Side-chain preferences of a minibinder against a Microthrixaceae nucleotide hydrolase

The surface that the binder covers on this nucleotide hydrolase from Microthrixaceae is made of largely nonpolar strands, their adjoining loops and a helical stretch bearing aromatic, polar and basic side chains. A 69-residue minibinder lays two helices across it. Every structure and every statement about binding here comes from computation, not from experiment.

Target sequence: MAKAATFRANVGIVVARSDGRVAWFERTDHPDSWQFPQGGINRNERPEAAARRELAEETALGEGQVEWVSELDEWLPYAFPGTNPGSHLGQIQRWFLARTIGDAEPDLEAAVDAEFASWRWAEPDALVDRVVYFKASVYRRVVHWVSAELG

Starting binder sequence: SEAEKQRTLKYLRNILRFAKGDLGEAEKKMREKGGKMSKEERESLQEYIKNLKEFIEMVEQMIKEVEAQ

Folding the sequences together gives this model.
Amino acid sequence: MAKAATFRANVGIVVARSDGRVAWFERTDHPDSWQFPQGGINRNERPEAAARRELAEETALGEGQVEWVSELDEWLPYAFPGTNPGSHLGQIQRWFLARTIGDAEPDLEAAVDAEFASWRWAEPDALVDRVVYFKASVYRRVVHWVSAELG
Amino acid sequence: SEAEKQRTLKYLRNILRFAKGDLGEAEKKMREKGGKMSKEERESLQEYIKNLKEFIEMVEQMIKEVEAQ
């Protein structure tokens, strides 16, 4: 298997509110660069377990605060640009849709990881143009899928 | 099993199609806007294209291996 030796397995999570808006997150390390929560799948970890873990670590949304609605039945790849110091050329991702329960929302101060500097509710496609260019096609596909799921 | 083989091929073929789309987009950007880019931007895009081509070749080889099973 050309396994993760050149592309790493990863998950991404879209968090929706009952009104159809989703949580967008601004990266700490790159101002005005926006994304959804994402992270690597650990050895022997199922994608859905990775999604639950990453969401909690990055946003403090845990058990009882979201319901898991859907999973996109595709692996979506993106390559990294430039000379990468690591051995990986990019990532392949599984994507999950979660919906908040009640008035639950991200709590970046409580999050274990300092991945994000800020966040806001917005339309699913509101910040696609603020995603780094080499993830743009993945995000267009994800937003299209989420809009269909929520519509 | 045959079912597992076909599921694997489905995923690999979708990955390939997606990556080839990204490559086409990147190559179009280089042709149409390369002259307006800084040296750093052009080099970054060239590396992106290189990485995409390497990935596509890997996925094509994986598909051949699965098909031969």

At the start, the binder's first helix runs along target residues Asp73 to Pro77 and reaches Ser137, Val138, Arg140 and Arg141. Its second helix covers a target patch that includes Phe7, Ala79 to Gly82, Leu89, Tyr133 and Phe134. Each round mutates the best design so far and is compared with it.

Round 1 changes tyrosine 11 to asparagine, tyrosine 48 to valine and phenylalanine 55 to isoleucine, and is expected to reduce affinity greatly. The three rings originally lie against the target: Tyr11 on Asp73 and Trp75, Tyr48 on Ala79, Pro81, Tyr133 and Phe134, and Phe55 on Phe7 and Pro77. The variant has no reliable placement. Lost aromatic surface is a plausible cause, but no single mutation can be blamed.

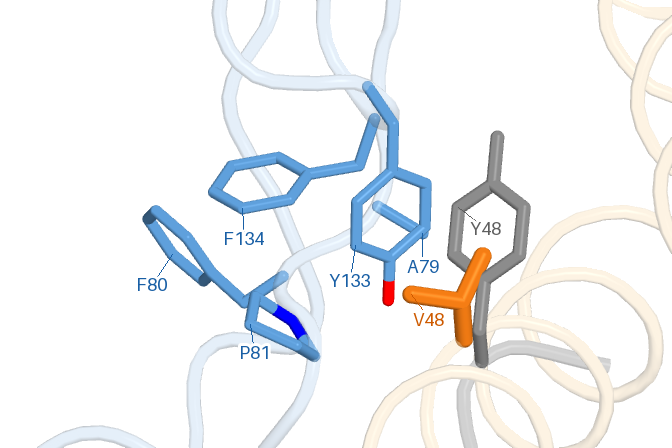
Binder tyrosine 48 to valine, with the old side chain in gray, the new one in orange and target residues Ala79, Phe80, Pro81, Tyr133 and Phe134 in blue. Here and below, any dashes link polar atoms that lie close in one sampled model; the text follows the consensus of the predictions, so the two can differ.

Round 2 changes isoleucine 15 to valine, glutamate 47 to arginine and glutamate 54 to leucine, and the modelled interaction gets much weaker. The binder sits differently, with position 15 moving from the target's Trp75 and Pro77 to Pro77, Tyr78 and Ala79. Arg47 loses the glutamate's contact with target Gly82, and Leu54 finds no lasting partner. The starting design is kept.

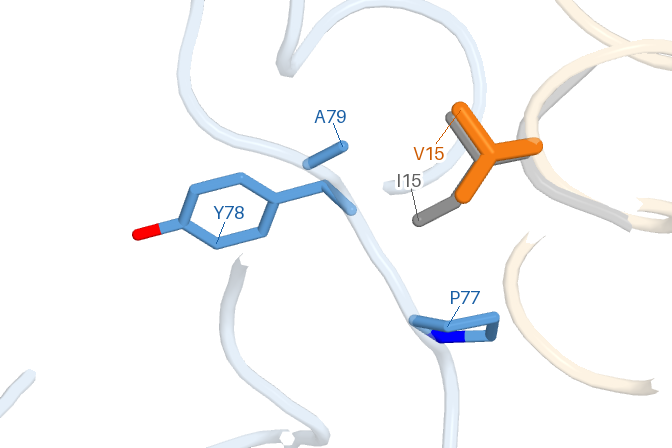
Binder isoleucine 15 to valine beside target Pro77, Tyr78 and Ala79, with the old binder laid onto the new pose.

Round 3 changes glutamate 54 to leucine alone, which is expected to enhance affinity. Where the glutamate only grazes target Leu89, the leucine rests against it, probably because a nonpolar side chain suits that neighbour better than a carboxylate does. Elsewhere, binder Ser44 gains a backbone hydrogen bond to target Tyr133. This becomes the best design so far.

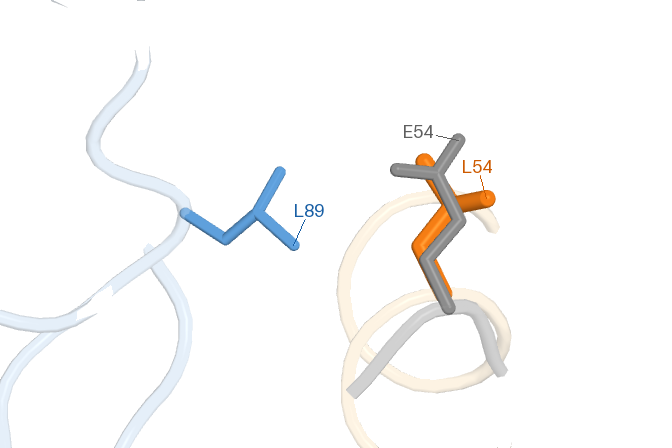
Binder glutamate 54 to leucine beside target Leu89.

Round 4 changes tyrosine 48 to isoleucine, leaving the design far less likely to bind, by the model. Isoleucine still meets target Pro81 and Tyr133 but no longer reaches Ala79 or Phe134. The losses spread: binder Tyr11 gives up a hydrogen bond to target Arg94, Ile15 its contact with target Pro77, and Ser44 its backbone bond to target Tyr133. A short, branched side chain seems unable to seat the binder as a flat ring does.

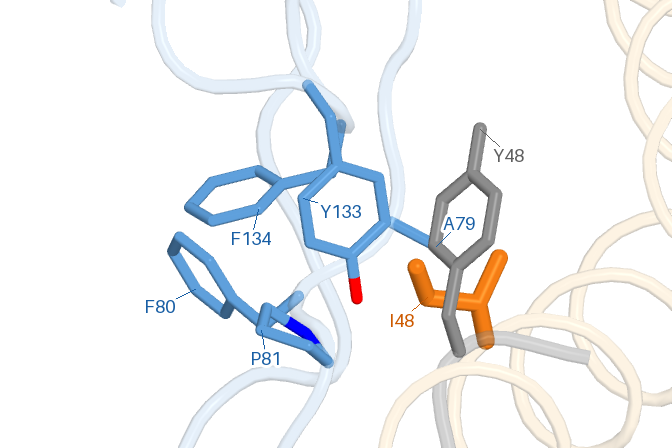
Binder tyrosine 48 to isoleucine among target Ala79, Pro81, Tyr133 and Phe134.

Round 5 combines isoleucine 15 to arginine, leucine 54 to valine and phenylalanine 55 to leucine, and predicted affinity falls steeply. The original residues cover the target's Trp75, Pro77, Leu89 and Phe7, whereas the variant cannot be placed with confidence. Adding a charge to this nonpolar surface while shrinking two side chains may be responsible, though the effects cannot be separated.

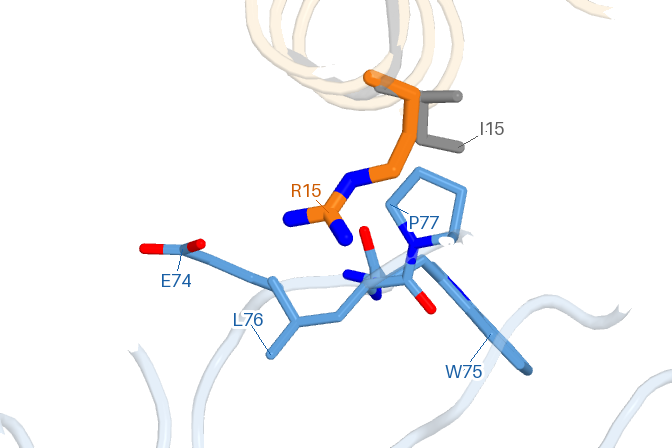
Binder isoleucine 15 to arginine near target Glu74 to Pro77, with the variant laid onto the earlier design's pose.

Round 6 changes phenylalanine 18 to isoleucine, serine 44 to phenylalanine and tyrosine 48 to lysine, and the modelled interaction becomes far weaker. Beforehand, binder Phe18 bridges the target's strand residues Leu76 and Pro77 and helix residues Ser137, Val138 and Arg141, while binder Ser44 and Tyr48 both engage target Tyr133. No dependable complex emerges afterwards, perhaps because both binder helices are disturbed at once.

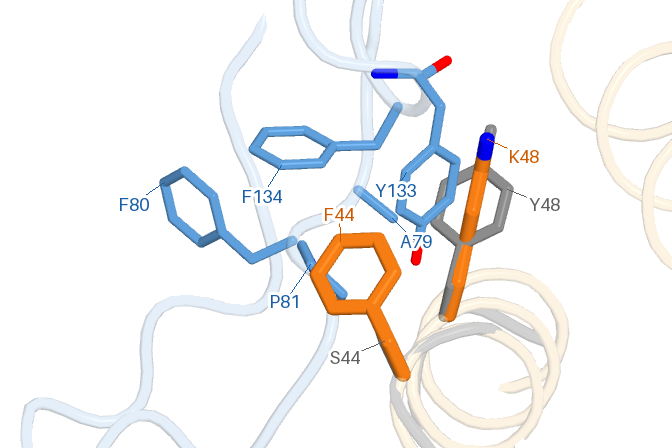
Binder tyrosine 48 to lysine and serine 44 to phenylalanine near target Pro81, Tyr133 and Phe134, with the variant laid onto the earlier design's pose.

In round 7, serine 44 to leucine is expected to reduce affinity sharply. Serine hydrogen-bonds to target Tyr133 through both its side chain and its backbone, whereas leucine merely brushes that residue and target Pro81. A new hydrogen bond from binder Asn14 to target Glu74 does not make up the difference. The position appears to need serine's small size, its hydroxyl or both.

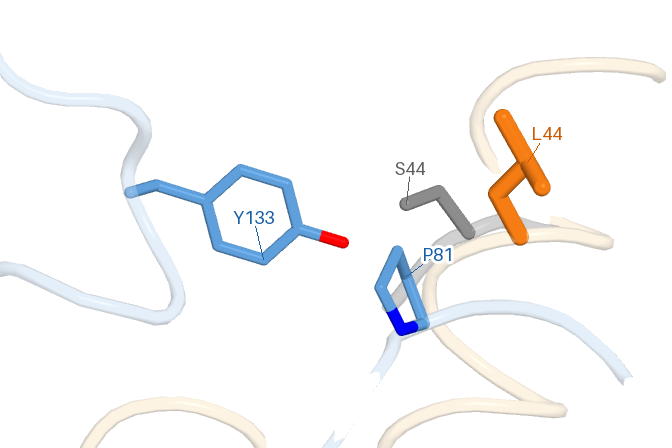
Binder serine 44 to leucine beside target Pro81 and Tyr133.

Round 8 changes tyrosine 48 to arginine, and by the model binding is much less likely. The ring's contacts with target Ala79, Pro81, Tyr133 and Phe134 give way to no well-defined arrangement at all. A flexible, charged side chain is presumably costly to bury among these residues.

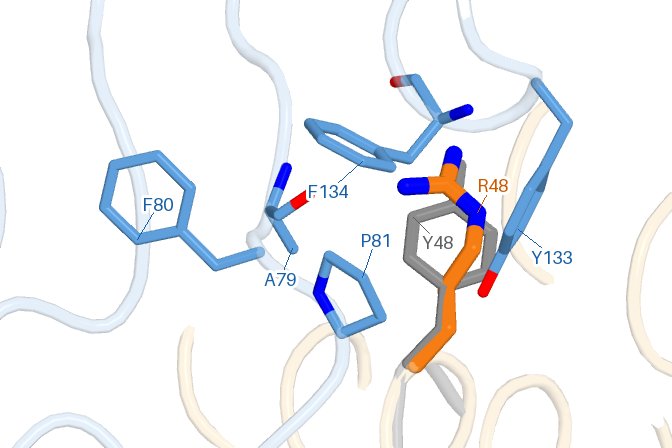
Binder tyrosine 48 to arginine among target Ala79, Pro81, Tyr133 and Phe134, with the variant laid onto the earlier design's pose.

Round 9 changes tyrosine 11 to aspartate, phenylalanine 18 to methionine and tyrosine 48 to histidine, leaving predicted affinity about the same. Asp11 keeps only target Trp75, and Met18 holds target Leu76, Pro77 and Ser137 but loses Val138 and Arg141. His48 retains the tyrosine's partners and adds a hydrogen bond to the backbone of target Ala79, suggesting that another flat ring can fit here. Gains and losses may cancel, and the round 3 design stays.

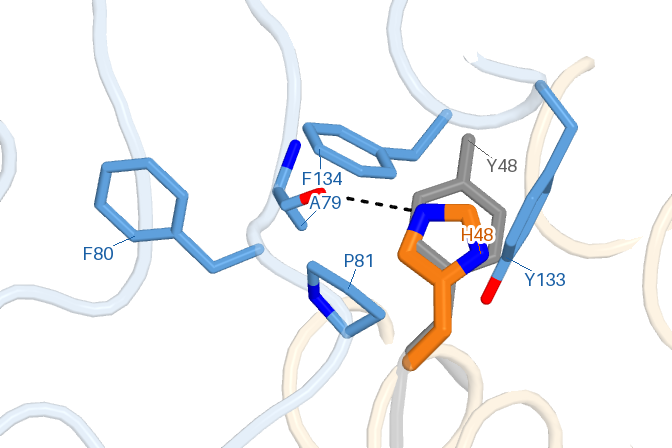
Binder tyrosine 48 to histidine among target Ala79, Pro81, Tyr133 and Phe134.

Round 10 changes isoleucine 15 to valine alone, and the modelled interaction weakens greatly. Isoleucine lies against target Trp75 and Pro77, but with valine the binder's position is uncertain. Since the two differ by a single methylene group, the fit here seems to depend on reach as well as nonpolar character.

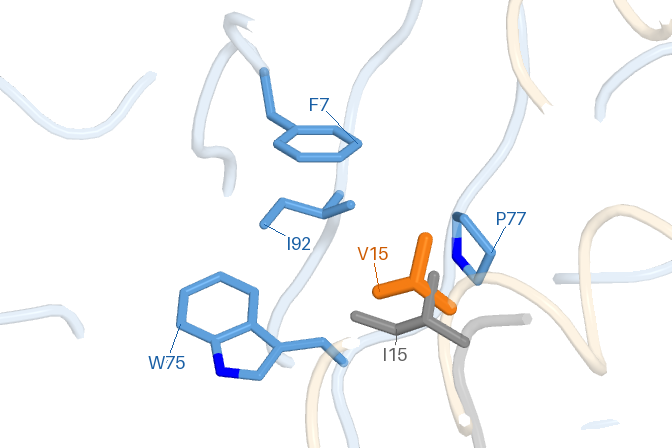
Binder isoleucine 15 to valine near target Phe7, Trp75, Pro77 and Ile92.

Round 11 changes tyrosine 11 to aspartate alone, making the design more likely to bind, by the model. Tyrosine hydrogen-bonds to target Asp73 and Arg94 and leans on Asp73 and Trp75, while aspartate only skims Trp75. These contacts do not explain the gain. Asp11 joins Leu54 in the best design so far.

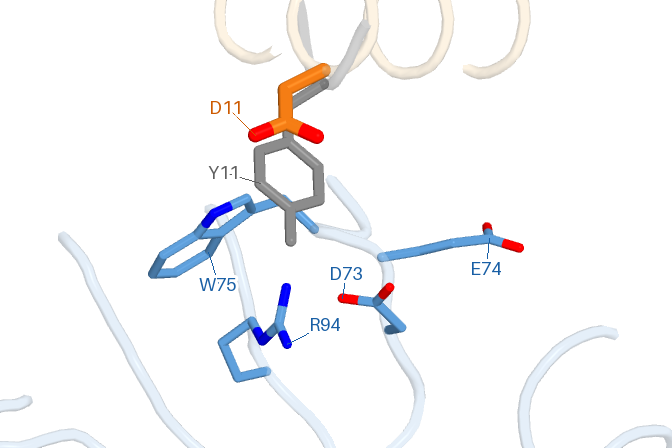
Binder tyrosine 11 to aspartate near target Asp73, Glu74, Trp75 and Arg94.

In round 12, serine 44 to tyrosine brings a large drop in expected affinity. The backbone hydrogen bond to target Tyr133 survives but the side-chain bond disappears, and a new contact between binder Met58 and target Thr6 does not compensate. Taken with the leucine result, this suggests that the site favors a hydroxyl held close to the helix.

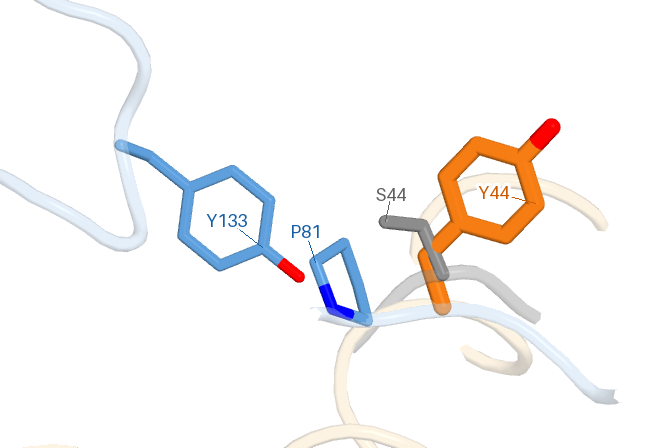
Binder serine 44 to tyrosine beside target Pro81 and Tyr133.

Round 13 changes aspartate 11 to isoleucine, and the modelled interaction gets far weaker. Aspartate has only a glancing contact with target Trp75, yet its replacement leaves no trustworthy placement. So slight a contact cannot readily account for the loss.

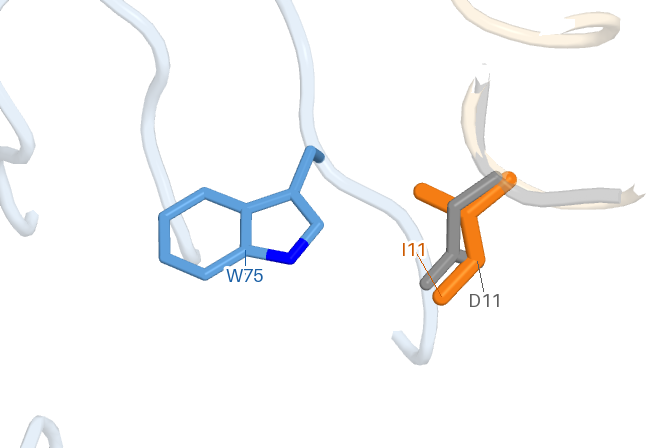
Binder aspartate 11 to isoleucine beside target Trp75, with the variant laid onto the earlier design's pose.

Round 14 changes aspartate 22 to tyrosine, asparagine 51 to phenylalanine and leucine 52 to methionine, and is expected to reduce affinity severely. Originally Asp22 hydrogen-bonds to target Ser137, Asn51 bonds to the backbone of target Phe80 and touches Leu89, and Leu52 covers target Ala79. The variant has no convincing bound structure. Replacing short polar groups with bulky rings could explain this, but no mutation is isolated.

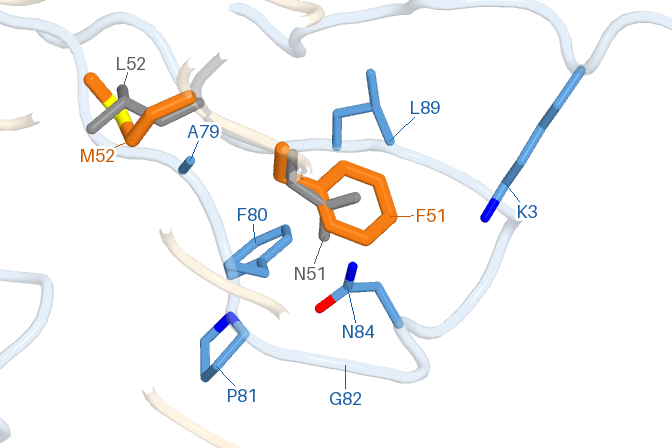
Binder asparagine 51 to phenylalanine and leucine 52 to methionine near target Ala79 to Gly82 and Leu89, with the variant laid onto the earlier design's pose.

Round 15 changes glycine 24 to alanine, glutamate 47 to glycine and methionine 58 to serine, and the modelled interaction gets stronger. Position 24 has no lasting target contact in either form, although alanine generally stabilizes helices. Glu47 presses on target Pro81, whereas Gly47 lightly touches the target loop from Phe80 to Gly82. Position 58 shifts from target Ala5 to Phe7. Smaller side chains may let the second helix settle more comfortably, but the credit belongs to the set, and all three mutations are carried forward.

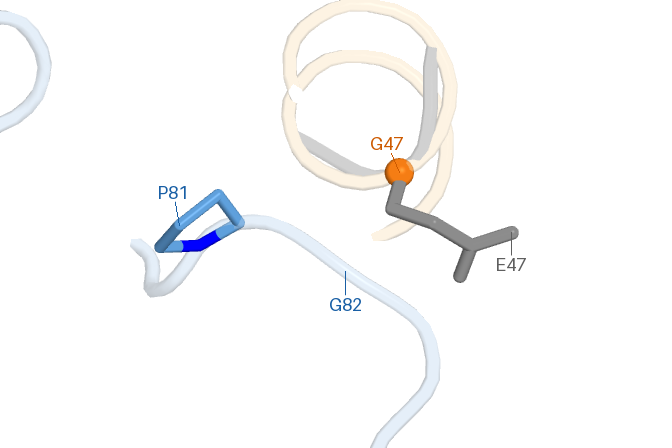
Binder glutamate 47 to glycine beside target Pro81 and Gly82.

Round 16 changes aspartate 11 to isoleucine, aspartate 22 to methionine and glutamate 25 to aspartate, and the design is less likely to bind, by the model. Position 11 loosens its contact with target Trp75. Met22 trades the hydrogen bond to target Ser137 for packing against Pro77, Tyr78 and Ser137. Asp25, probably too short, loses the salt bridge to target Arg140. Binder Ile15 and Phe55 also part from target Pro77 and Ile92, respectively. Any of these losses may contribute.

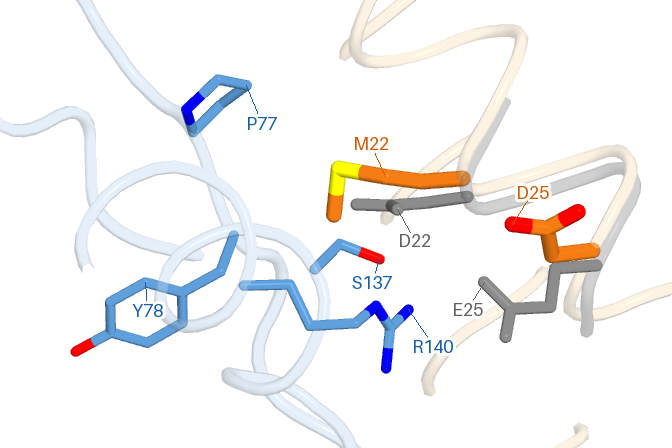
Binder aspartate 22 to methionine and glutamate 25 to aspartate near target Pro77, Tyr78, Ser137 and Arg140.

The best design overall is that of round 15, which differs from the start in carrying Asp11, Ala24, Gly47, Leu54 and Ser58. Its interface is predicted with confidence, and its modelled interaction is far stronger than that of the starting design.

Final binder sequence: SEAEKQRTLKDLRNILRFAKGDLAEAEKKMREKGGKMSKEERESLQGYIKNLKLFIESVEQMIKEVEAQ

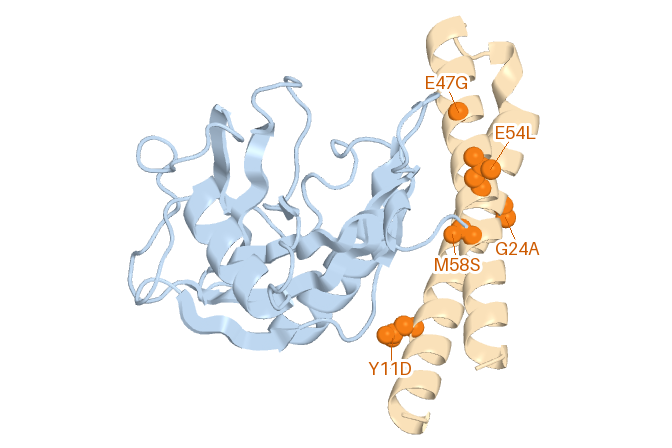
The whole final complex, with the target in pale blue, the binder in pale orange and the side chains that differ from the start as orange spheres.

Against this target, the predictions favor a closely fitted nonpolar core. Binder position 15 calls for isoleucine against target Trp75 and Pro77, and position 54 prefers leucine to glutamate beside target Leu89. Position 48 calls for a flat ring among target Ala79, Pro81, Tyr133 and Phe134, either tyrosine or possibly histidine. Binder Phe18 between the target's strand and helix, Leu52 on target Ala79, and Phe55 on target Phe7, Pro77 and Ile92 complete the core, though these three are varied only in combinations.

Around that core, the predictions favor serine at binder position 44, bonded to target Tyr133, and aspartate over tyrosine or isoleucine at position 11. With less direct support, they favor small residues at 47 and 58 and a set of polar links, from binder Asn14 to target Glu74, Asp22 to target Ser137, Glu25 to target Arg140, and Asn51 to the target backbone at Phe80 and Gly82. By the model, the changes to avoid are shortening Ile15, putting a bulky side chain at 44, and replacing the ring at 48 with a branched aliphatic or a long, charged residue.